Researcher: The target is an ASCH domain-containing protein from Fumia xinanensis, possibly just one domain: MKTIEMHLLPAPFEQIKSGKKQIEIRLYDEKRRKICVGDTIVFSKLPHKTEQLTTVVTDLSCFPTFRMLLEAFPAEQFGFENVTMEEMLEEIYEIYPCERERQWGVLSIHLKCE

The starting binder is a nanobody, numbered sequentially along its chain: DVQLVESGGGLVNPGGSLRLSCAASGRVSSRLVYGWFRQAPGKEREFVVAINSNGNTYDAVSLEGRFTISRDNAKNTVYLQINSLRPEDTAVYYCASAEDHDDGFYYNRNYYEYWGQGTLVTVSS

Predicted structure:
């Protein structure tokens, strides 16, 4: 079991802290490929990193695309409310260009706050 | 801390080009990400382009590739080349920086810890 440091933008940070969001979405890049179930992830709140959340990885799932990932779980578990699939994808693609999605694939990280 | 100072703003004609500079000082390192944002009158600050610590660039798709970022590590300076200027490009342009965390949030203003005071670009109509 290891401890991994990652970062969150303010809204997702607060959603995980409050329990509204249980699944974080990332590219399945080299750093994320090292994550294992049972690992601890300590998230720092951007930009100043003065707040942290300690979480435990409870499950991991890999997908070729964000669309497939979003179809696999209820939208509220990602922290989305009253939005269409296309609206969710538009928001995600502002963070992760389609090119990187094709290069790496995508990862759902299921989290439990400690 | 990192201090950022933009320069190179001014009045330009439509269709023209302009190069903005951002001089970084303080605790500058090769691990910094740099971004350019802009804020037009009455609008929110919006992402333009970023360059990460590995030299990879990230562009706002809506800007159609007219904005190019580059960095000169020897001079601790970041540049924004703006081509084919349009009246809607009129804005205050801000340089921003943060440590590269490899999380991929370069488009979002909340990623960036350090900000310049901005330089005004006016495109005449």
């Amino acid at each position: 079991m290891k401890t991994i440091e990652m970062h969150l933008l303010p809204a997702p940070f607060e959603q995980i802290k409050s329990g509204k969001k249980q699944i974080e979405i990332r590219l399945y890049d080299e750093k994320r490929r090292k994550i294992c179930v049972g690992d601890t992830i300590v998230f720092s709140k951007l930009p100043h990193k003065t707040e942290q959340l300690t979480t435990v990885v409870t499950d991991l799932s890999c997908f070729p695309t964000f669309r497939m990932l979003l179809e696999a779980f209820p939208a509220e578990q990602f922290g989305f409310e009253n939005v269409t699939m296309e609206e969710m994808l538009e928001e995600i693609y502002e963070i992760y260009p389609c090119e990187r999605e094709r290069q790496w694939g995508v990862l759902s990280i299921h989290l439990k706050c400690e | 801390d990192v201090q950022l100072v933009e320069s190179g703003g001014g009045l330009v004609n439509p269709g023209g080009s302009l190069r903005l500079s951002c001089a970084a000082s303080g605790r500058v390192s090769s691990r910094l990400v740099y971004g350019w944002f802009r804020q037009a009158p009455g609008k929110e600050r919006e992402f333009v382009v970023a360059i990460n610590s590995n030299g990879n660039t990230y562009d706002a798709v809506s800007l159609e590739g007219r904005f190019t970022i580059s960095r000169d590590n020897a001079k601790n300076t970041v540049y924004l080349q703006i081509n084919s200027l349009r009246p809607e490009d009129t804005a205050v342009y801000y340089c921003a920086s943060a440590e590269d965390h490899d999380d991929g949030f370069y488009y979002n203003r909340n990623y960036y810890e350090y900000w310049g005071q901005g330089t005004l670009v006016t495109v005449s109509s």

How does it sit?

Modeller: Every structure and outcome here comes from prediction, not measurement. The binder engages through CDR3. Its Asp103 forms salt bridges with target Arg26 and Arg32, its Glu99 pairs with target Lys49, and its His101 hydrogen-bonds to target His7. Binder Phe105, Tyr107, Asn108 and Tyr111 spread over the target's Leu9, Leu46, Glu94 and Ile95.

Researcher: Does G104Y weaken binding?

Modeller: No, predicted binding is stronger. Glycine hardly reaches the target, whereas tyrosine rests against its Leu27 and Tyr96, probably filling empty space. This becomes the running best.

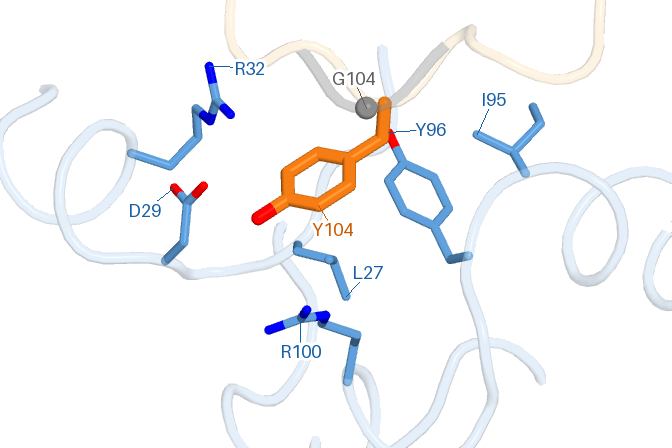
G104Y near Leu27 and Tyr96, with the old side chain gray, the new one orange and target residues blue. In every panel, a dashed line is a polar contact in that particular model; a bond that most other predictions lack is treated as absent in the text.

Researcher: Suppose someone swaps in F105Y. Is that an upgrade?

Modeller: No, a predicted downgrade. The ring keeps target Leu8, Leu9 and Leu46, adding Ile95 and a hydrogen bond to Arg26. Those gains don't explain the loss.

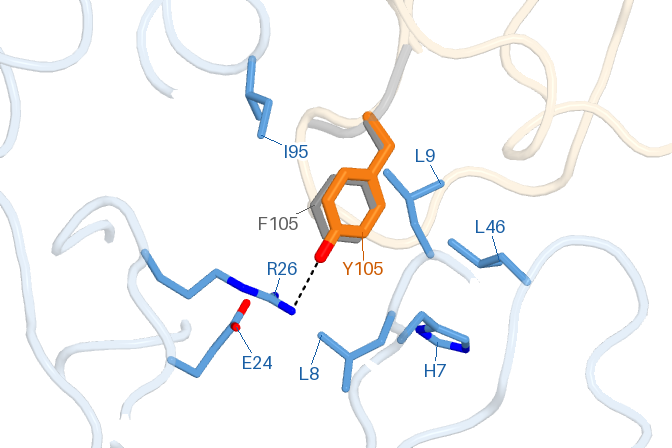
F105Y near target Leu9, Arg26 and Leu46.

Researcher: Is N56L+Y104E+Y111D stronger or weaker than the running best?

Modeller: Far weaker in prediction, with no reliable placement. CDR2's Asn56 only grazed target Arg100, but the tyrosines met target Leu27, Tyr96 and Leu46. Acids may suit those greasy surfaces poorly, though no substitution is isolated.

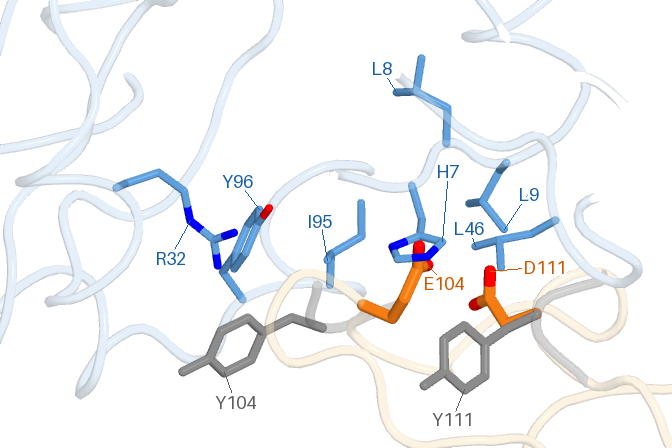
Y104E and Y111D overlaid on the earlier pose, near target Leu46 and Tyr96.

Researcher: Is Y104S+Y107F+N108L bad news?

Modeller: Yes, predicted binding suffers greatly, and the pose is uncertain. The original residues touched target Leu27, Tyr96, Ile95 and Leu9. Losing the ring at 104 is one plausible cause among three.

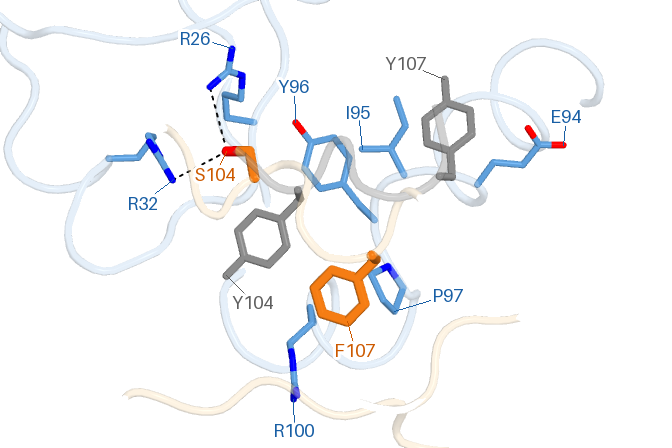
Y104S and Y107F near target Ile95 and Tyr96.

Researcher: Does Y58F+H101E+D103T weaken the binder?

Modeller: Yes, greatly, by prediction. In CDR2, Phe58 loses tyrosine's contact with target Pro97. Glu101 pairs with target Lys49 while binder Glu99 lets go, and neutral Thr103 gives up both arginine salt bridges. That last loss looks costly, but blame can't be assigned.

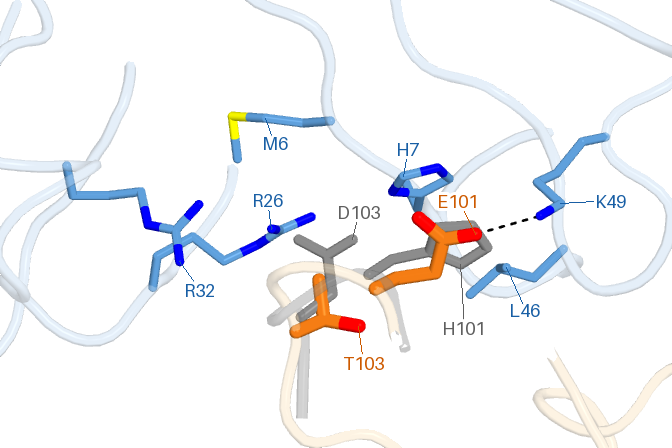
H101E and D103T near target His7, Arg26, Arg32 and Lys49.

Researcher: Would H101S alone be an upgrade?

Modeller: No, a large predicted downgrade. Serine still touches target His7 but loses the hydrogen bond and the contact with Lys49, and binder Glu99's salt bridge goes too. Serine seems too short to span both.

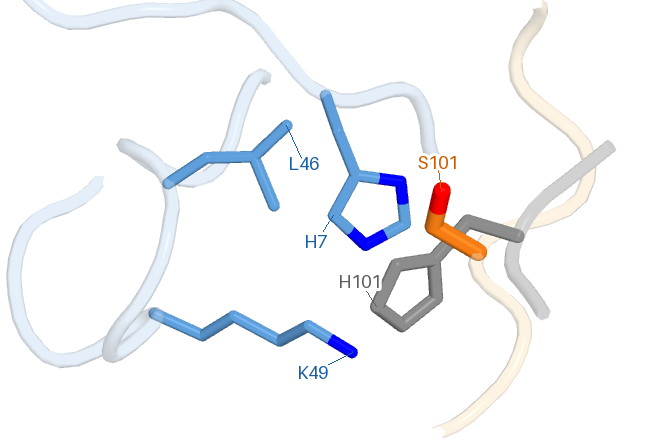
H101S near target His7 and Lys49.

Researcher: Which describes N108F, stronger or weaker?

Modeller: Much weaker, as modelled. Phenylalanine keeps target Leu9 and adds Ile95, but binder Tyr107 loses Ile95 and Glu99 loses its salt bridge. The ring may unsettle this version of the loop.

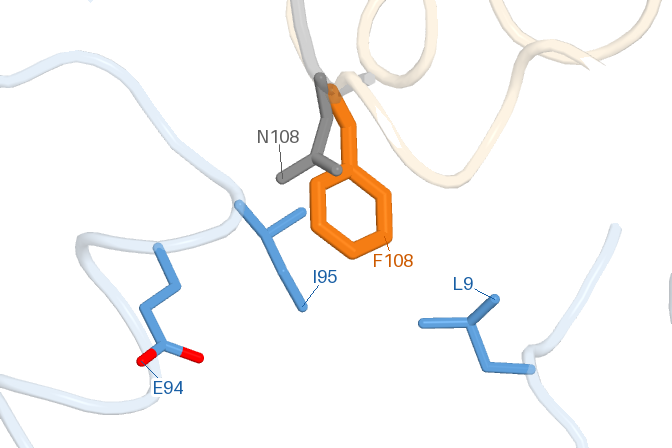
N108F near target Leu9 and Ile95, with the old binder overlaid on the new pose.

Researcher: Is H101R bad news?

Modeller: Yes, predicted binding drops sharply, with no dependable pose. Histidine fitted against target His7 and Lys49; a long, positive side chain may be repelled by that lysine.

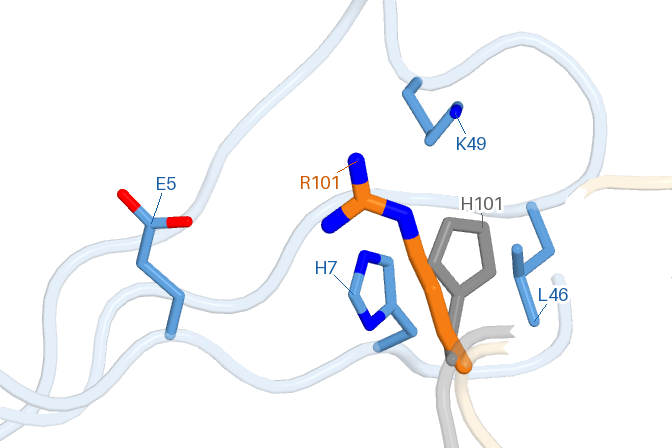
H101R overlaid on the earlier pose, near target His7 and Lys49.

Researcher: Does F105N weaken binding?

Modeller: Yes, it is predicted weaker. Of the target's three leucines, asparagine retains only Leu9, and binder Asp103 loses its hydrogen bond to target His7. This patch seems to need a large ring.

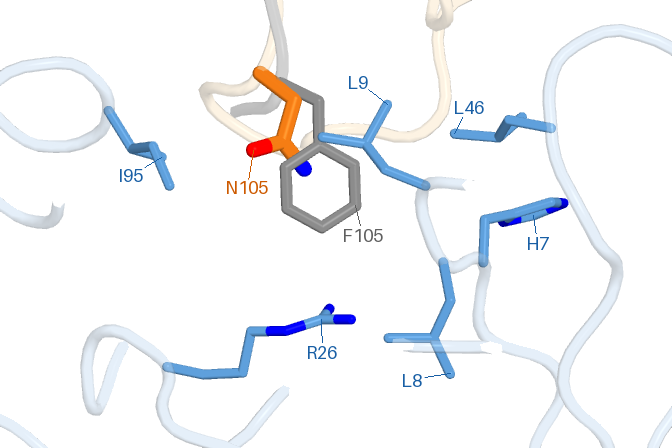
F105N near target Leu8, Leu9 and Leu46.

Researcher: Suppose F105Y+N108F+E113A go in together. An upgrade?

Modeller: Yes, a predicted upgrade, and the new running best. Tyr105 keeps the leucines, reaches target Ile95 and hydrogen-bonds to Arg26 and the His7 backbone. Phe108 covers target Leu9, Glu94 and Ile95. Ala113 settles against target Pro47, which glutamate only brushed, and binder His101 gains a hydrogen bond to target Lys49. The first two substitutions each lost alone, so context matters, but the credit could belong to their pairing, to Ala113 or to all three.

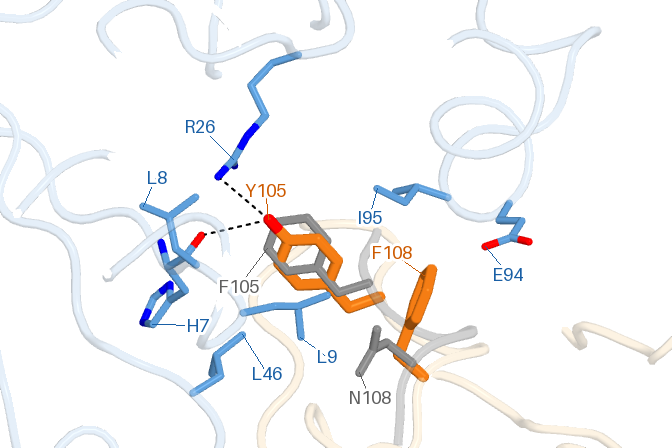
F105Y and N108F near target Leu9, Arg26 and Ile95.

Researcher: Is Y112F stronger or weaker than that?

Modeller: Far weaker in prediction. Either ring only skims target Pro47, yet the pose shifts and binder His101 loses its hydrogen bonds to target His7 and Lys49. Tyrosine's hydroxyl may support the loop's shape.

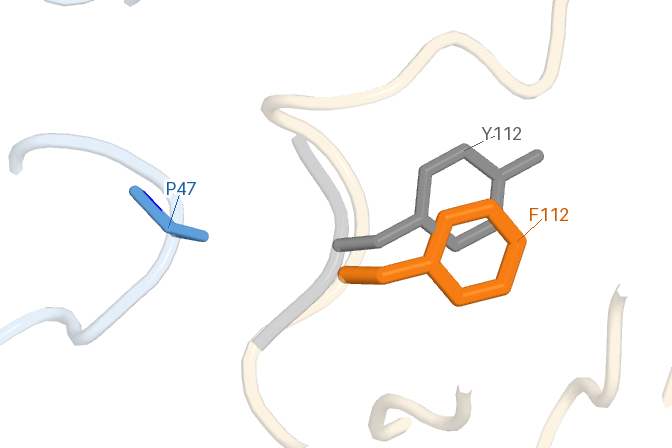
Y112F near target Pro47.

Researcher: Is H101T bad news?

Modeller: Yes, predicted binding suffers. Threonine touches target His7 but makes neither hydrogen bond and misses Lys49, while binder Asp102 loses its backbone hydrogen bond with target Arg32. Like serine, it probably lacks reach.

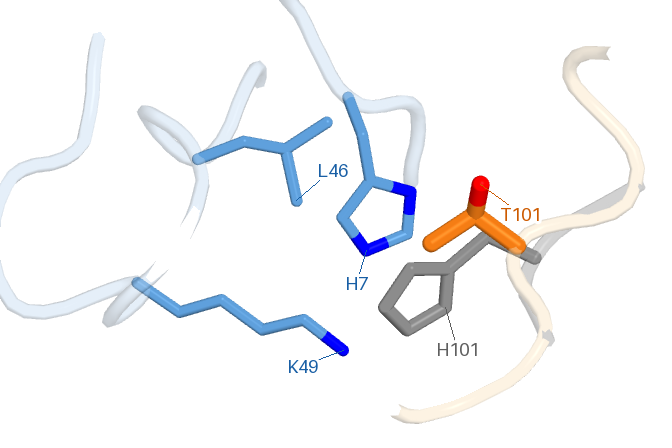
H101T near target His7 and Lys49.

Researcher: Does N110M make a weaker binder?

Modeller: Yes, weaker as computed. Asparagine and methionine both lie against target Pro10, so the contacts offer no explanation.

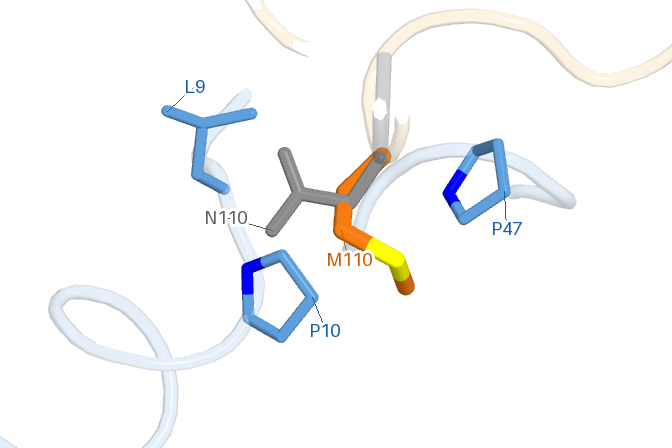
N110M near target Pro10.

Researcher: Would Y112M be an upgrade?

Modeller: No, a large predicted downgrade. Contact with target Pro47 stays marginal, the pose moves, binder His101 loses both hydrogen bonds and Tyr104 leaves target Leu27. As with phenylalanine, this suggests Tyr112 helps position CDR3.

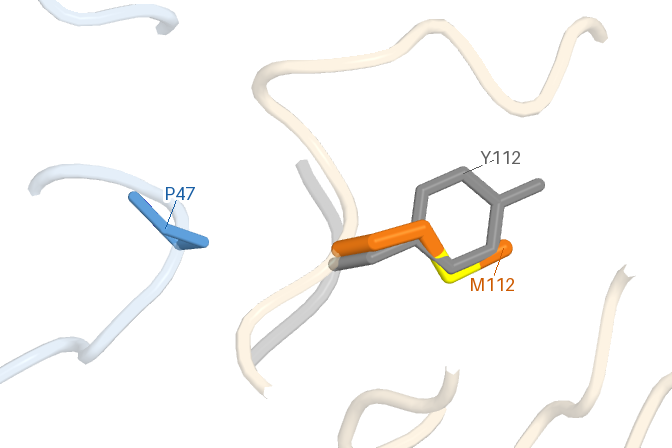
Y112M near target Pro47.

Researcher: Which describes Y107R, stronger or weaker?

Modeller: Stronger, by prediction, so it joins the running best. Tyrosine by now only grazes target Glu94, whereas arginine hydrogen-bonds to that residue's backbone, and binder Tyr104 gains target Ile95. A long, flexible donor apparently serves better here than an underused ring.

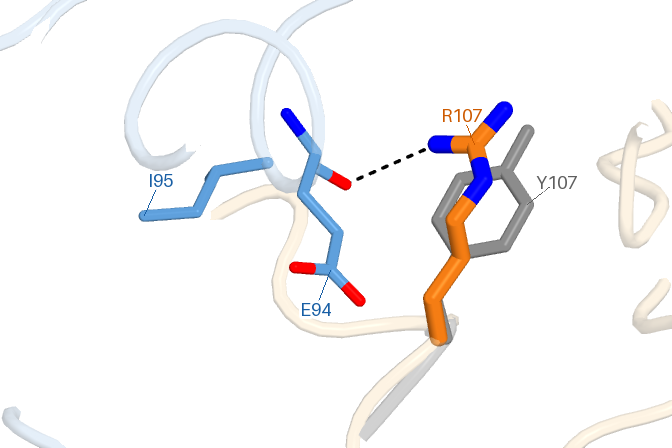
Y107R near target Glu94 and Ile95.

Researcher: Is Y104R bad news?

Modeller: Yes, predicted binding falls steeply. Tyrosine nestles among target Leu27, Ile95, Tyr96, Pro97 and Arg100. Arginine keeps Ile95 and hydrogen-bonds to Tyr96, but loses the others and brings positive charge close to target Arg26. Repulsion and poorer packing probably both hurt.

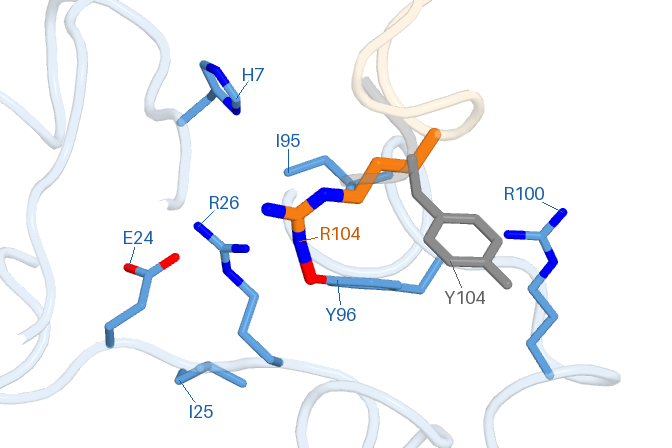
Y104R near target Arg26, Ile95 and Tyr96.

Researcher: Does Y111H weaken binding?

Modeller: No, predicted binding is about unchanged. Both rings only brush target Leu9, Leu46 and Pro47, so little seems at stake. The running best keeps Tyr111.

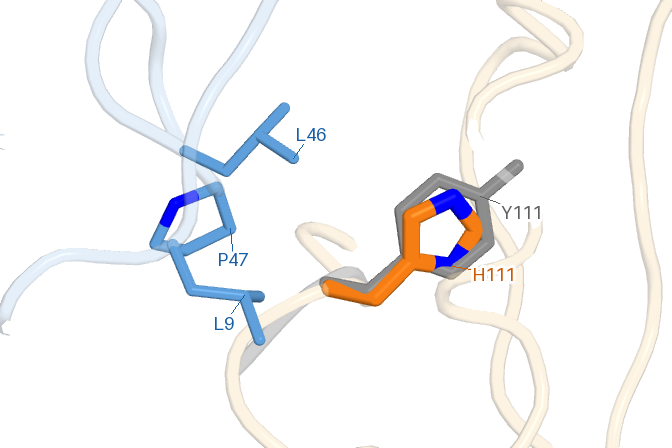
Y111H near target Leu9, Leu46 and Pro47.

Researcher: Which design is best overall?

Modeller: The one carrying G104Y+F105Y+Y107R+N108F+E113A, predicted to bind far better than the start, with a confidently modelled interface: DVQLVESGGGLVNPGGSLRLSCAASGRVSSRLVYGWFRQAPGKEREFVVAINSNGNTYDAVSLEGRFTISRDNAKNTVYLQINSLRPEDTAVYYCASAEDHDDYYYRFRNYYAYWGQGTLVTVSS

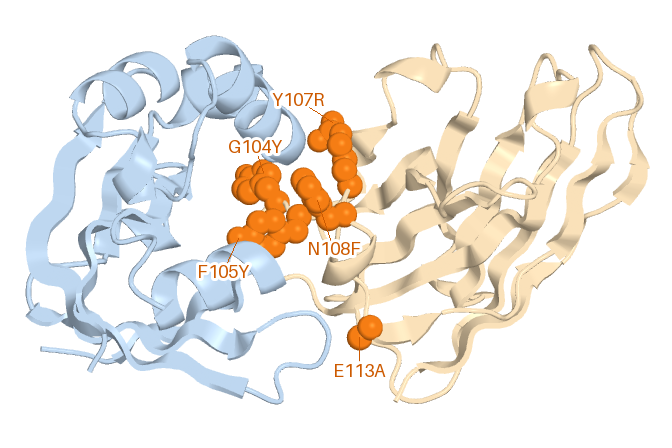
The final complex, target pale blue and binder pale orange, with side chains that differ from the start as orange spheres.

Researcher: So what does this target want from a binder?

Modeller: The predictions favor a CDR3 that combines charge pairing with aromatic packing. Binder Asp103 meets target Arg26 and Arg32, while Glu99 pairs with target Lys49, though neither acid is changed alone. Histidine at 101 spans target His7 and Lys49 and beats every replacement tried.

Tyrosine at 104 fills the space by target Leu27 and Tyr96, and a ring at 105 covers the target's leucines. Tyr105 and Phe108 are favored only as a set with Ala113. Arginine suits 107, donating a hydrogen bond to the backbone of target Glu94.

The predictions argue against short or long, positive side chains at 101, arginine at 104, asparagine at 105 and methionine at 110. They also favor keeping Tyr112, which seems to steady the pose despite hardly meeting the target.